A phenylalanine near the end of a helix, with several methionines nearby, marked the site on this target, the B12-binding N-terminal domain of monomethylamine corrinoid protein 1 from Methanosarcina acetivorans.

Target: MANQEIFDKLTNAIATQNVAGCAQLAQEALDAGISPLDIITKGLSPGMKIIGDKFEAAEVFLPQIMMSAKAMEAAMKVLTPELEKTKVEGE

Starting nanobody: EVQLVESGGGLVQAGGSLRLFCAASGFTFSDYVMAWLRQAPGKRREWVAYIKTNGNTQYADSVRDRFTISRDNAKNTVSLQMNSLKPEDTAIYFCAALTIYGLGRRDIYGFSLHWGQGTQVTVSS

The two are predicted to dock like this:
Amino acid sequence: MANQEIFDKLTNAIATQNVAGCAQLAQEALDAGISPLDIITKGLSPGMKIIGDKFEAAEVFLPQIMMSAKAMEAAMKVLTPELEKTKVEGE
Amino acid sequence: EVQLVESGGGLVQAGGSLRLFCAASGFTFSDYVMAWLRQAPGKRREWVAYIKTNGNTQYADSVRDRFTISRDNAKNTVSLQMNSLKPEDTAIYFCAALTIYGLGRRDIYGFSLHWGQGTQVTVSS
Repeated sequence: MANQEIFDKLTNAIATQNVAGCAQLAQEALDAGISPLDIITKGLSPGMKIIGDKFEAAEVFLPQIMMSAKAMEAAMKVLTPELEKTKVEGE
Repeated sequence: EVQLVESGGGLVQAGGSLRLFCAASGFTFSDYVMAWLRQAPGKRREWVAYIKTNGNTQYADSVRDRFTISRDNAKNTVSLQMNSLKPEDTAIYFCAALTIYGLGRRDIYGFSLHWGQGTQVTVSS
């Protein structure tokens, strides 16, 4: 339940192009003990699907989808070091 | 490997027309949104027109009714017909191909955007 709230916030941050907020939420999710992979697959990726569906429906245009991608990239900068730690356990 | 090769640029007088072409290879063309963007001297790169996988088109307000984007999925080409050209249309024009999230991607996503080298369009007054 608490993790789903964080995932929903991440999803919304992507879908609304909140670049700095998305990076902050990714860090908050890590601090809460959520795995980087779950943050990506349950929070971030659903947001990219929402914006992509809106793009196909002509509800948003190219600048919006590019800014959502920047929000994703900002979150990935936070998550990538933690993915490397998780992958190489015992370092 | 993905390649986008633009052609058809050149020097033209104001009021004239040009047709740009972009030949694409290295990907399943029909799965990609195709776009034209441009970068004028001293300005940021801006989108001009795009054509979706379903054929629907969108245009920047500055070129609406003057420019027409089209695609030929059989030849893997996208083109931009530019009419009533103005000096303000002077720019390097880039062909771009993008997938939106969930098209041909795995569980960890970002959208993919590929660029050509660009073709110069110069409109003299």

The structures were all modeled, so read every effect on binding as a prediction rather than a measurement. Numbering runs sequentially along each chain, not by an antibody scheme. Each step changed the best nanobody so far, which I'll call the incumbent.

Step 1 combined Val33Thr in CDR1, Lys52Met in CDR2, and Tyr101Phe and Phe111His in CDR3. Val33 and Lys52 had touched target Phe55, with the lysine also hydrogen-bonded to the backbone there and at Glu56. Tyr101 had grazed target Lys49, and Phe111 had rested on target Met48 and Ala69. Predicted binding was about level, so the starting design stayed. No reliable pose emerged to interpret.

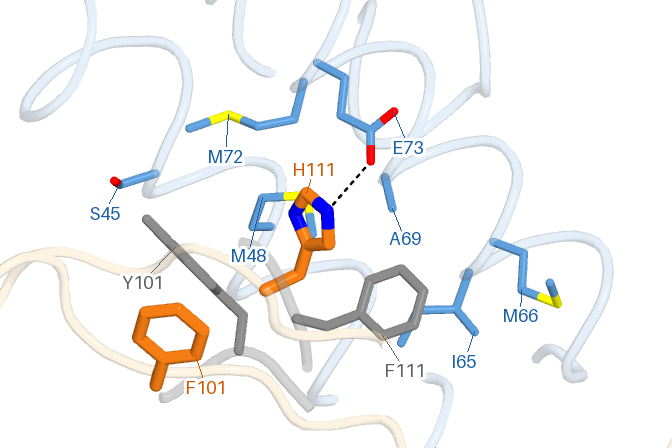
Phe111His and Tyr101Phe, with old side chains gray, new ones orange, and target residues including Met48, Ala69 and Glu73 blue. The close-ups each come from a single predicted structure, whose polar contacts are dashed; the text counts only contacts that most of the models share.

Step 2 repeated Val33Thr and Phe111His alongside Gln58Tyr in CDR2 and Gly110Leu in CDR3. Gln58 had lain against target Phe61, while Gly110 had no regular partner. This design was predicted to bind far more tightly and became the incumbent. His111 kept the phenylalanine's contacts, reached target Met72 and hydrogen-bonded to Glu73. Thr33 and Tyr58 retained their predecessors' partners, and Leu110 brushed target Met72. Histidine plausibly suited a greasy patch with an acidic edge, but the four changes share the credit.

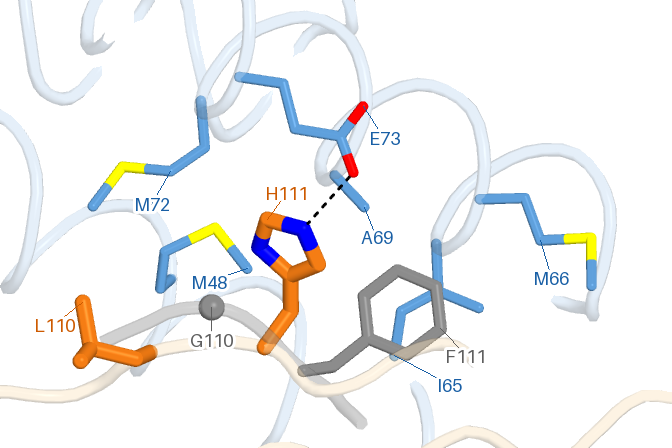
Phe111His and Gly110Leu near target Met48, Ala69, Met72 and Glu73.

Step 3 made Thr99Tyr, at a CDR3 position with no lasting target contact. It was predicted to weaken binding greatly. The tyrosine found no partner either, and framework Leu37 lost target Met66, which hardly explains so large an effect.

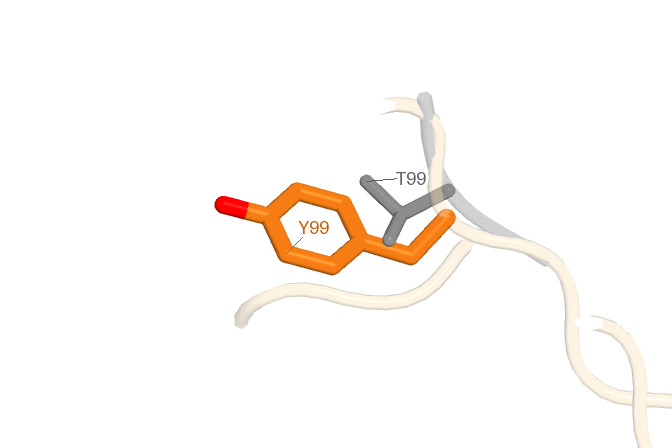
Thr99Tyr, with no target residue close enough to draw.

Step 4, Lys52Ile, replaced the lysine that lay against target Phe55 and hydrogen-bonded to its backbone. The result was a poorer predicted binder. Isoleucine kept the packing, but its side chain cannot donate a hydrogen bond, which was probably the cost.

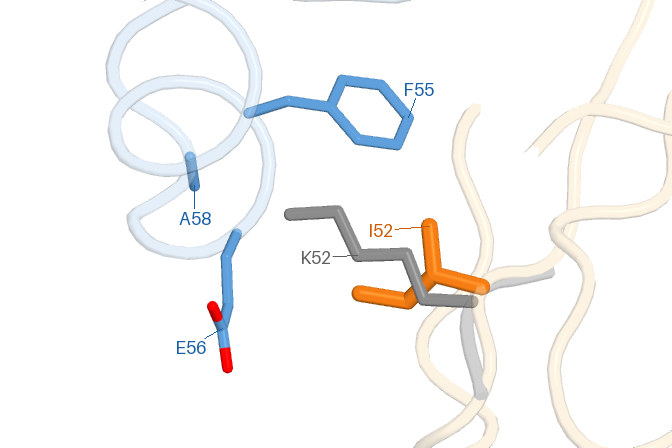
Lys52Ile beside target Phe55, Glu56 and Ala58.

Step 5 grouped Thr99Tyr, Gly102Leu, Leu103Asp and Gly104Arg, all at CDR3 positions without consistent target contacts. Predicted binding hardly moved, and the incumbent stayed. None of the new side chains engaged the target. The other changes apparently offset the tyrosine's penalty, though the contacts did not show how.

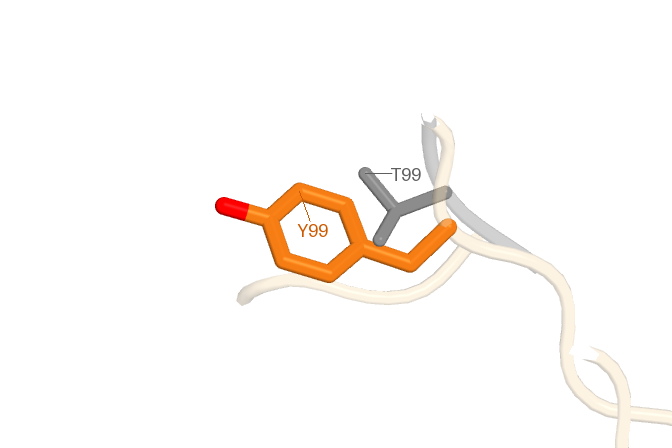
Thr99Tyr in the combined variant, with no target residue within drawing range.

Step 6 tried Gly102Leu alone, replacing a glycine that had no steady partner. It was predicted to strengthen binding slightly and was carried forward. Leu102 made no lasting contact either, so any benefit may have come from restricting a flexible loop.

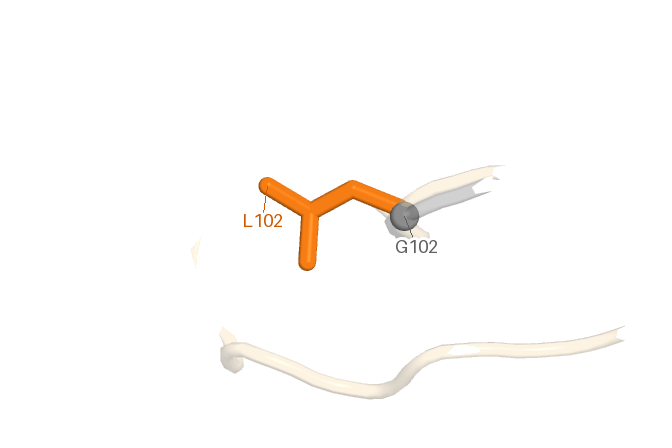
Gly102Leu, with no target residue near enough to show.

Step 7 made Ile108Leu in CDR3, where the isoleucine sat against target Thr41. Expected binding was essentially unchanged, and isoleucine was retained. Leucine touched target Ile40 as well as Thr41, suggesting that either branched hydrocarbon could cover this part of the helix.

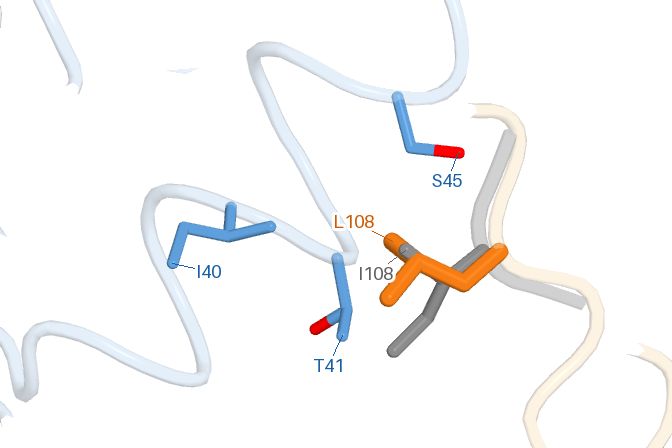
Ile108Leu beside target Ile40, Thr41 and Ser45.

In step 8, His111Leu replaced the ring that contacted target Met48, Ala69 and Met72 and hydrogen-bonded to Glu73. The variant was predicted to bind more weakly. Leucine touched only target Ile65 and Ala69. A purely nonpolar side chain presumably had nothing to offer the glutamate.

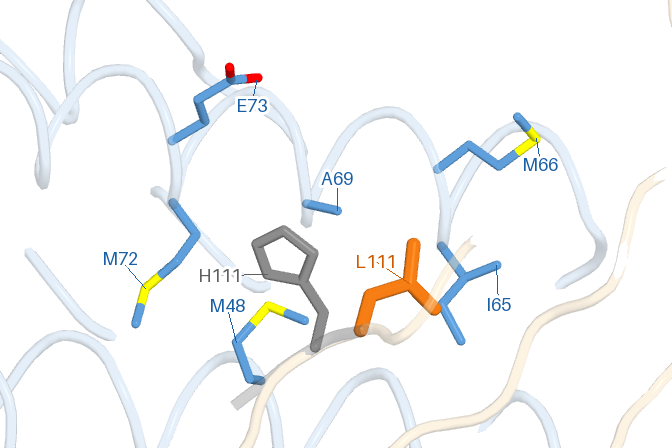
His111Leu with target Met48, Ile65, Ala69, Met72 and Glu73.

Step 9 combined Thr33Val, Lys52Met, Ile100Phe and His111Phe. Thr33 and Lys52 had engaged target Phe55, Ile100 in CDR3 had touched target Ile65, and His111 had held the patch by target Glu73. Together these were predicted to destabilize the complex severely, and the pose was uncertain. Two hydrogen-bonding side chains went at once, which may have contributed, but no single change can be blamed.

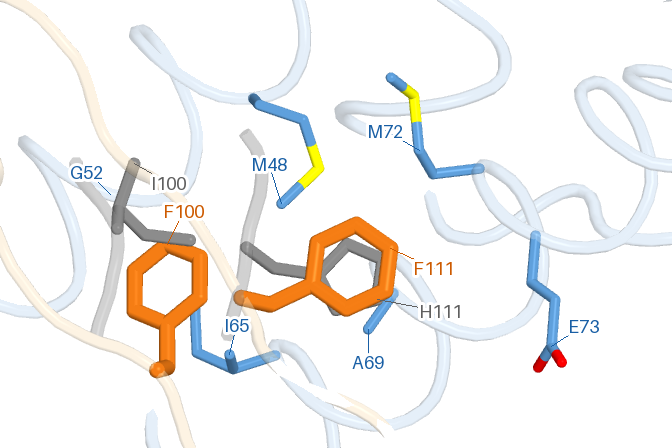
His111Phe and Ile100Phe near target Met48, Gly52, Ile65 and Glu73.

Step 10 was Tyr109Ser in CDR3. The tyrosine had lain across target Met48 and Lys49 while its backbone hydrogen-bonded to target Ser45. The change was expected to hurt badly. Serine held no steady contact, the pose shifted, and binder His111 lost target Met48 and Ala69. Serine has the same backbone atoms, so the ring's packing probably held this stretch in position to make the bond.

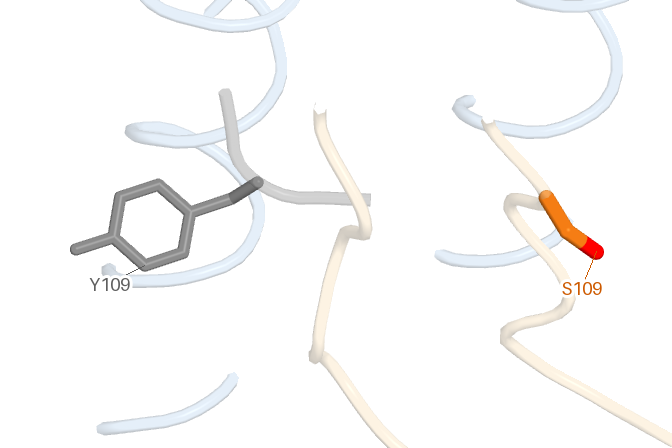
Tyr109Ser, with the old binder laid onto the new pose and no target residue in range.

Step 11, Ile108Asn, put a small amide where isoleucine had met target Thr41. This was a far poorer predicted binder. Asn108 had no stable partner, the nanobody shifted, and neighboring Tyr109 lost its bond to target Ser45. Since leucine had been tolerated, the position seemed to need hydrophobic bulk more than one exact shape.

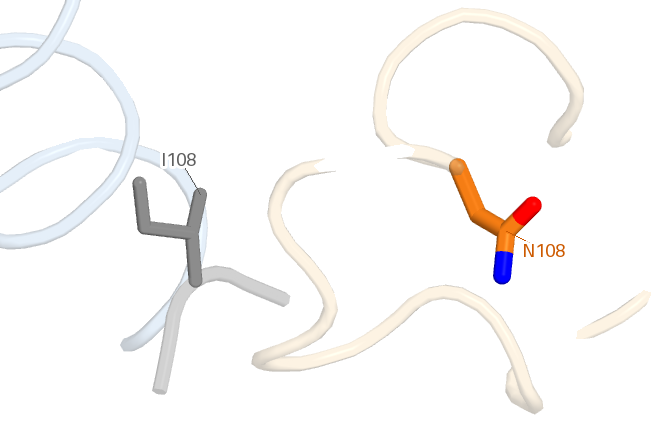
Ile108Asn, with the old binder overlaid on the new pose and no target residue close enough to draw.

Step 12 brought together Thr28Ser in CDR1, Tyr58Gln, and Leu98Phe and Leu102Gly in CDR3. Tyr58 had been grazing target Ala58 and Leu98 touching target Ile65, while the other two had no regular partners. Predicted binding weakened sharply. Phe98 spread over target Leu62, Ile65 and Met66, and binder Tyr50 lost its packing and hydrogen bond with target Leu62. The larger ring may have crowded that tyrosine, although it was never tested alone.

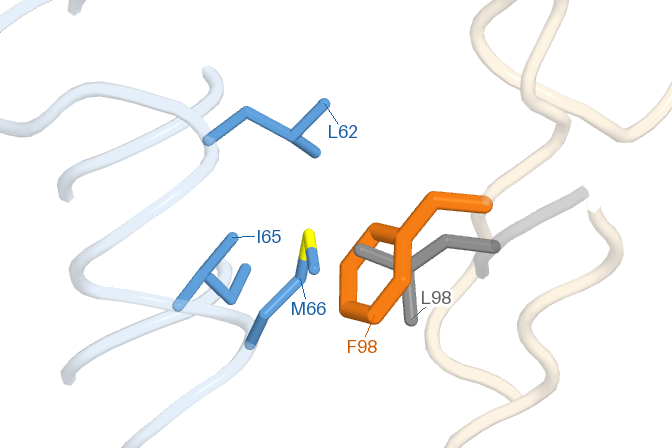
Leu98Phe against target Leu62, Ile65 and Met66.

Step 13 isolated Tyr58Gln, removing the ring that skimmed target Ala58. The reversion was predicted to weaken binding. Glutamine touched target Phe61, and binder Arg106 even gained a salt bridge to target Glu91, so the contacts did not explain the preference for tyrosine.

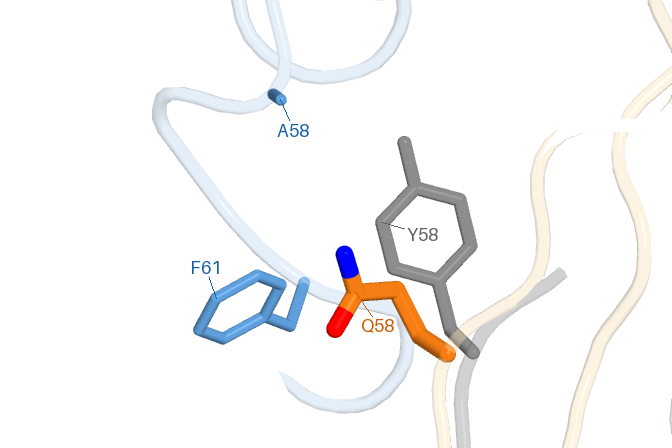
Tyr58Gln beside target Ala58 and Phe61.

Step 14 made Tyr50Ile in CDR2. The tyrosine had nestled among target Phe55, Phe61 and Leu62, hydrogen-bonding to the leucine's backbone. The variant was predicted to bind far more weakly and could not be placed with confidence. Isoleucine lacks both the broad ring and the hydroxyl, and either loss could have mattered.

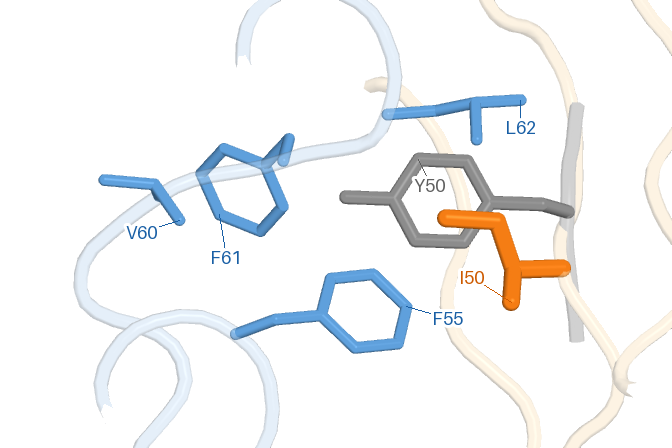
Tyr50Ile among target Phe55, Val60, Phe61 and Leu62.

Step 15 combined Tyr50Asn, Leu98Tyr, Ile108Lys and Tyr109Met. On the target, the old residues had respectively covered the Phe55 cluster, Ile65, Thr41, and the stretch from Ser45 to Lys49. A large loss of binding was predicted, with no dependable pose. That fitted the earlier sensitivity of binder positions 50, 108 and 109, without singling one out.

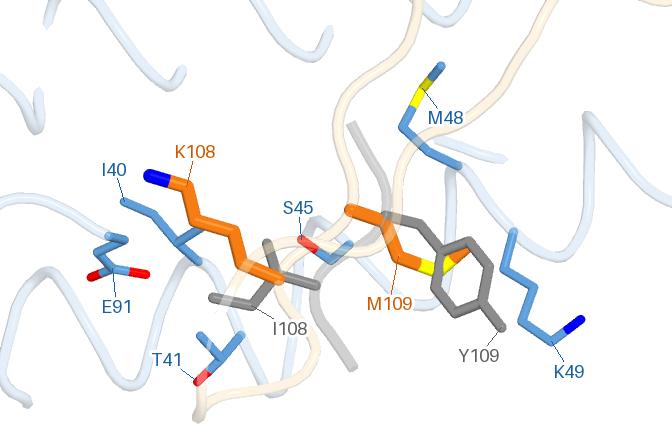
Tyr109Met and Ile108Lys near target Ile40, Thr41, Ser45, Met48 and Lys49.

Step 16 tried Gly104Arg by itself, at a CDR3 glycine with no persistent target contact. It was predicted to strengthen binding, and the variant became the incumbent. The arginine had no steady partner either, so an effect on loop shape or overall charge is only a guess.

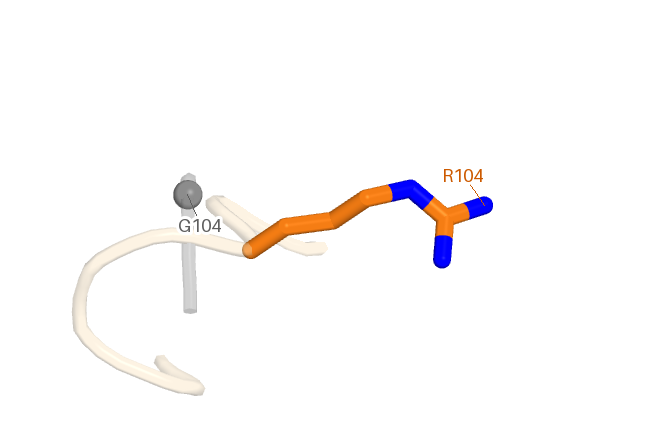
Gly104Arg, with no target residue close enough to show.

Step 17, Lys52Asn, shortened the side chain that touched target Phe55 and bonded to its backbone. The change was expected to hurt. Asparagine kept neither interaction. Taken with the isoleucine result, this suggested that the position needed both reach and a hydrogen-bond donor.

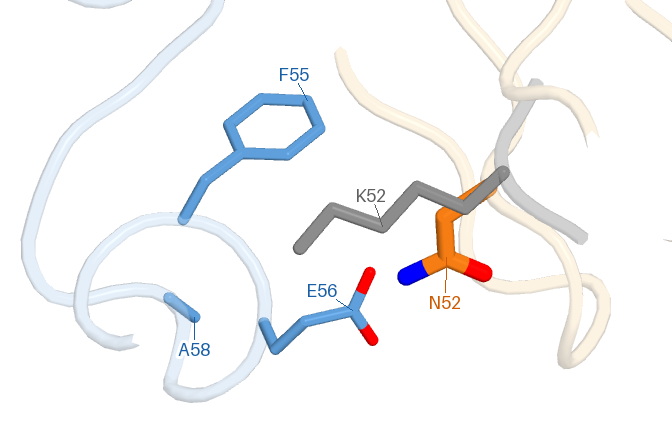
Lys52Asn near target Phe55, Glu56 and Ala58.

Step 18 made His111Thr, where histidine spanned target Met48, Ala69, Met72 and Glu73. It was predicted to destabilize the complex. Threonine kept the first three partners but lost the glutamate, probably because it was too short. As with leucine, the missing hydrogen bond was a likely cause.

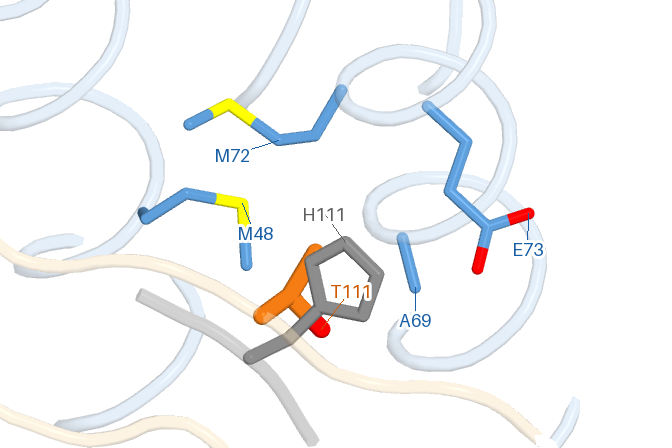
His111Thr beside target Met48, Ala69, Met72 and Glu73.

The best design overall came from step 16 and carried Val33Thr, Gln58Tyr, Gly102Leu, Gly104Arg, Gly110Leu and Phe111His. It was a far better predicted binder than the start, with a confidently modeled interface.

Final nanobody: EVQLVESGGGLVQAGGSLRLFCAASGFTFSDYTMAWLRQAPGKRREWVAYIKTNGNTYYADSVRDRFTISRDNAKNTVSLQMNSLKPEDTAIYFCAALTIYLLRRRDIYLHSLHWGQGTQVTVSS

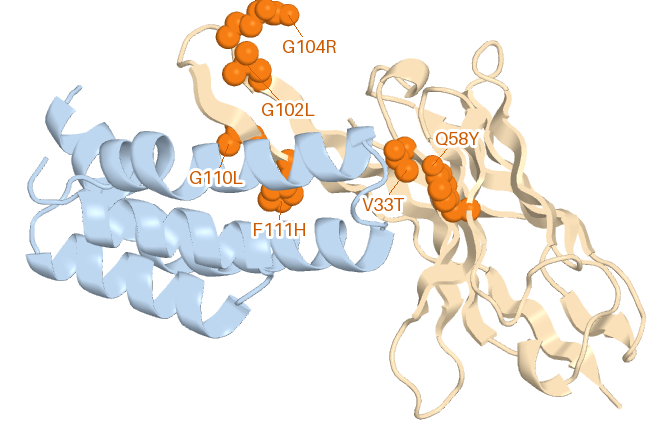
The whole final complex, with the target pale blue, the binder pale orange and side chains that differ from the start as orange spheres.

The predictions favored hydrophobic packing with hydrogen bonds at its edges. Around target Phe55, Phe61 and Leu62, that meant tyrosine at binder position 50, a long donor such as lysine at 52, and tyrosine over glutamine at 58. Along the target helix from Ile40 to Lys49, they favored isoleucine or leucine at binder position 108 and the tyrosine ring at 109. At binder position 111 they preferred histidine, which could pack against the methionines while bonding to target Glu73. Leucine at binder position 102 was slightly preferred to glycine, and arginine at 104 more clearly, though neither held the target directly.

The single changes they most disfavored were small polar residues at binder positions 108 and 109, isoleucine at 50 and tyrosine at 99. Aromatic replacements for binder Leu98 and Ile100, which both rested on target Ile65, appeared only in much poorer predicted binders, but always alongside other changes, so that warning is less certain.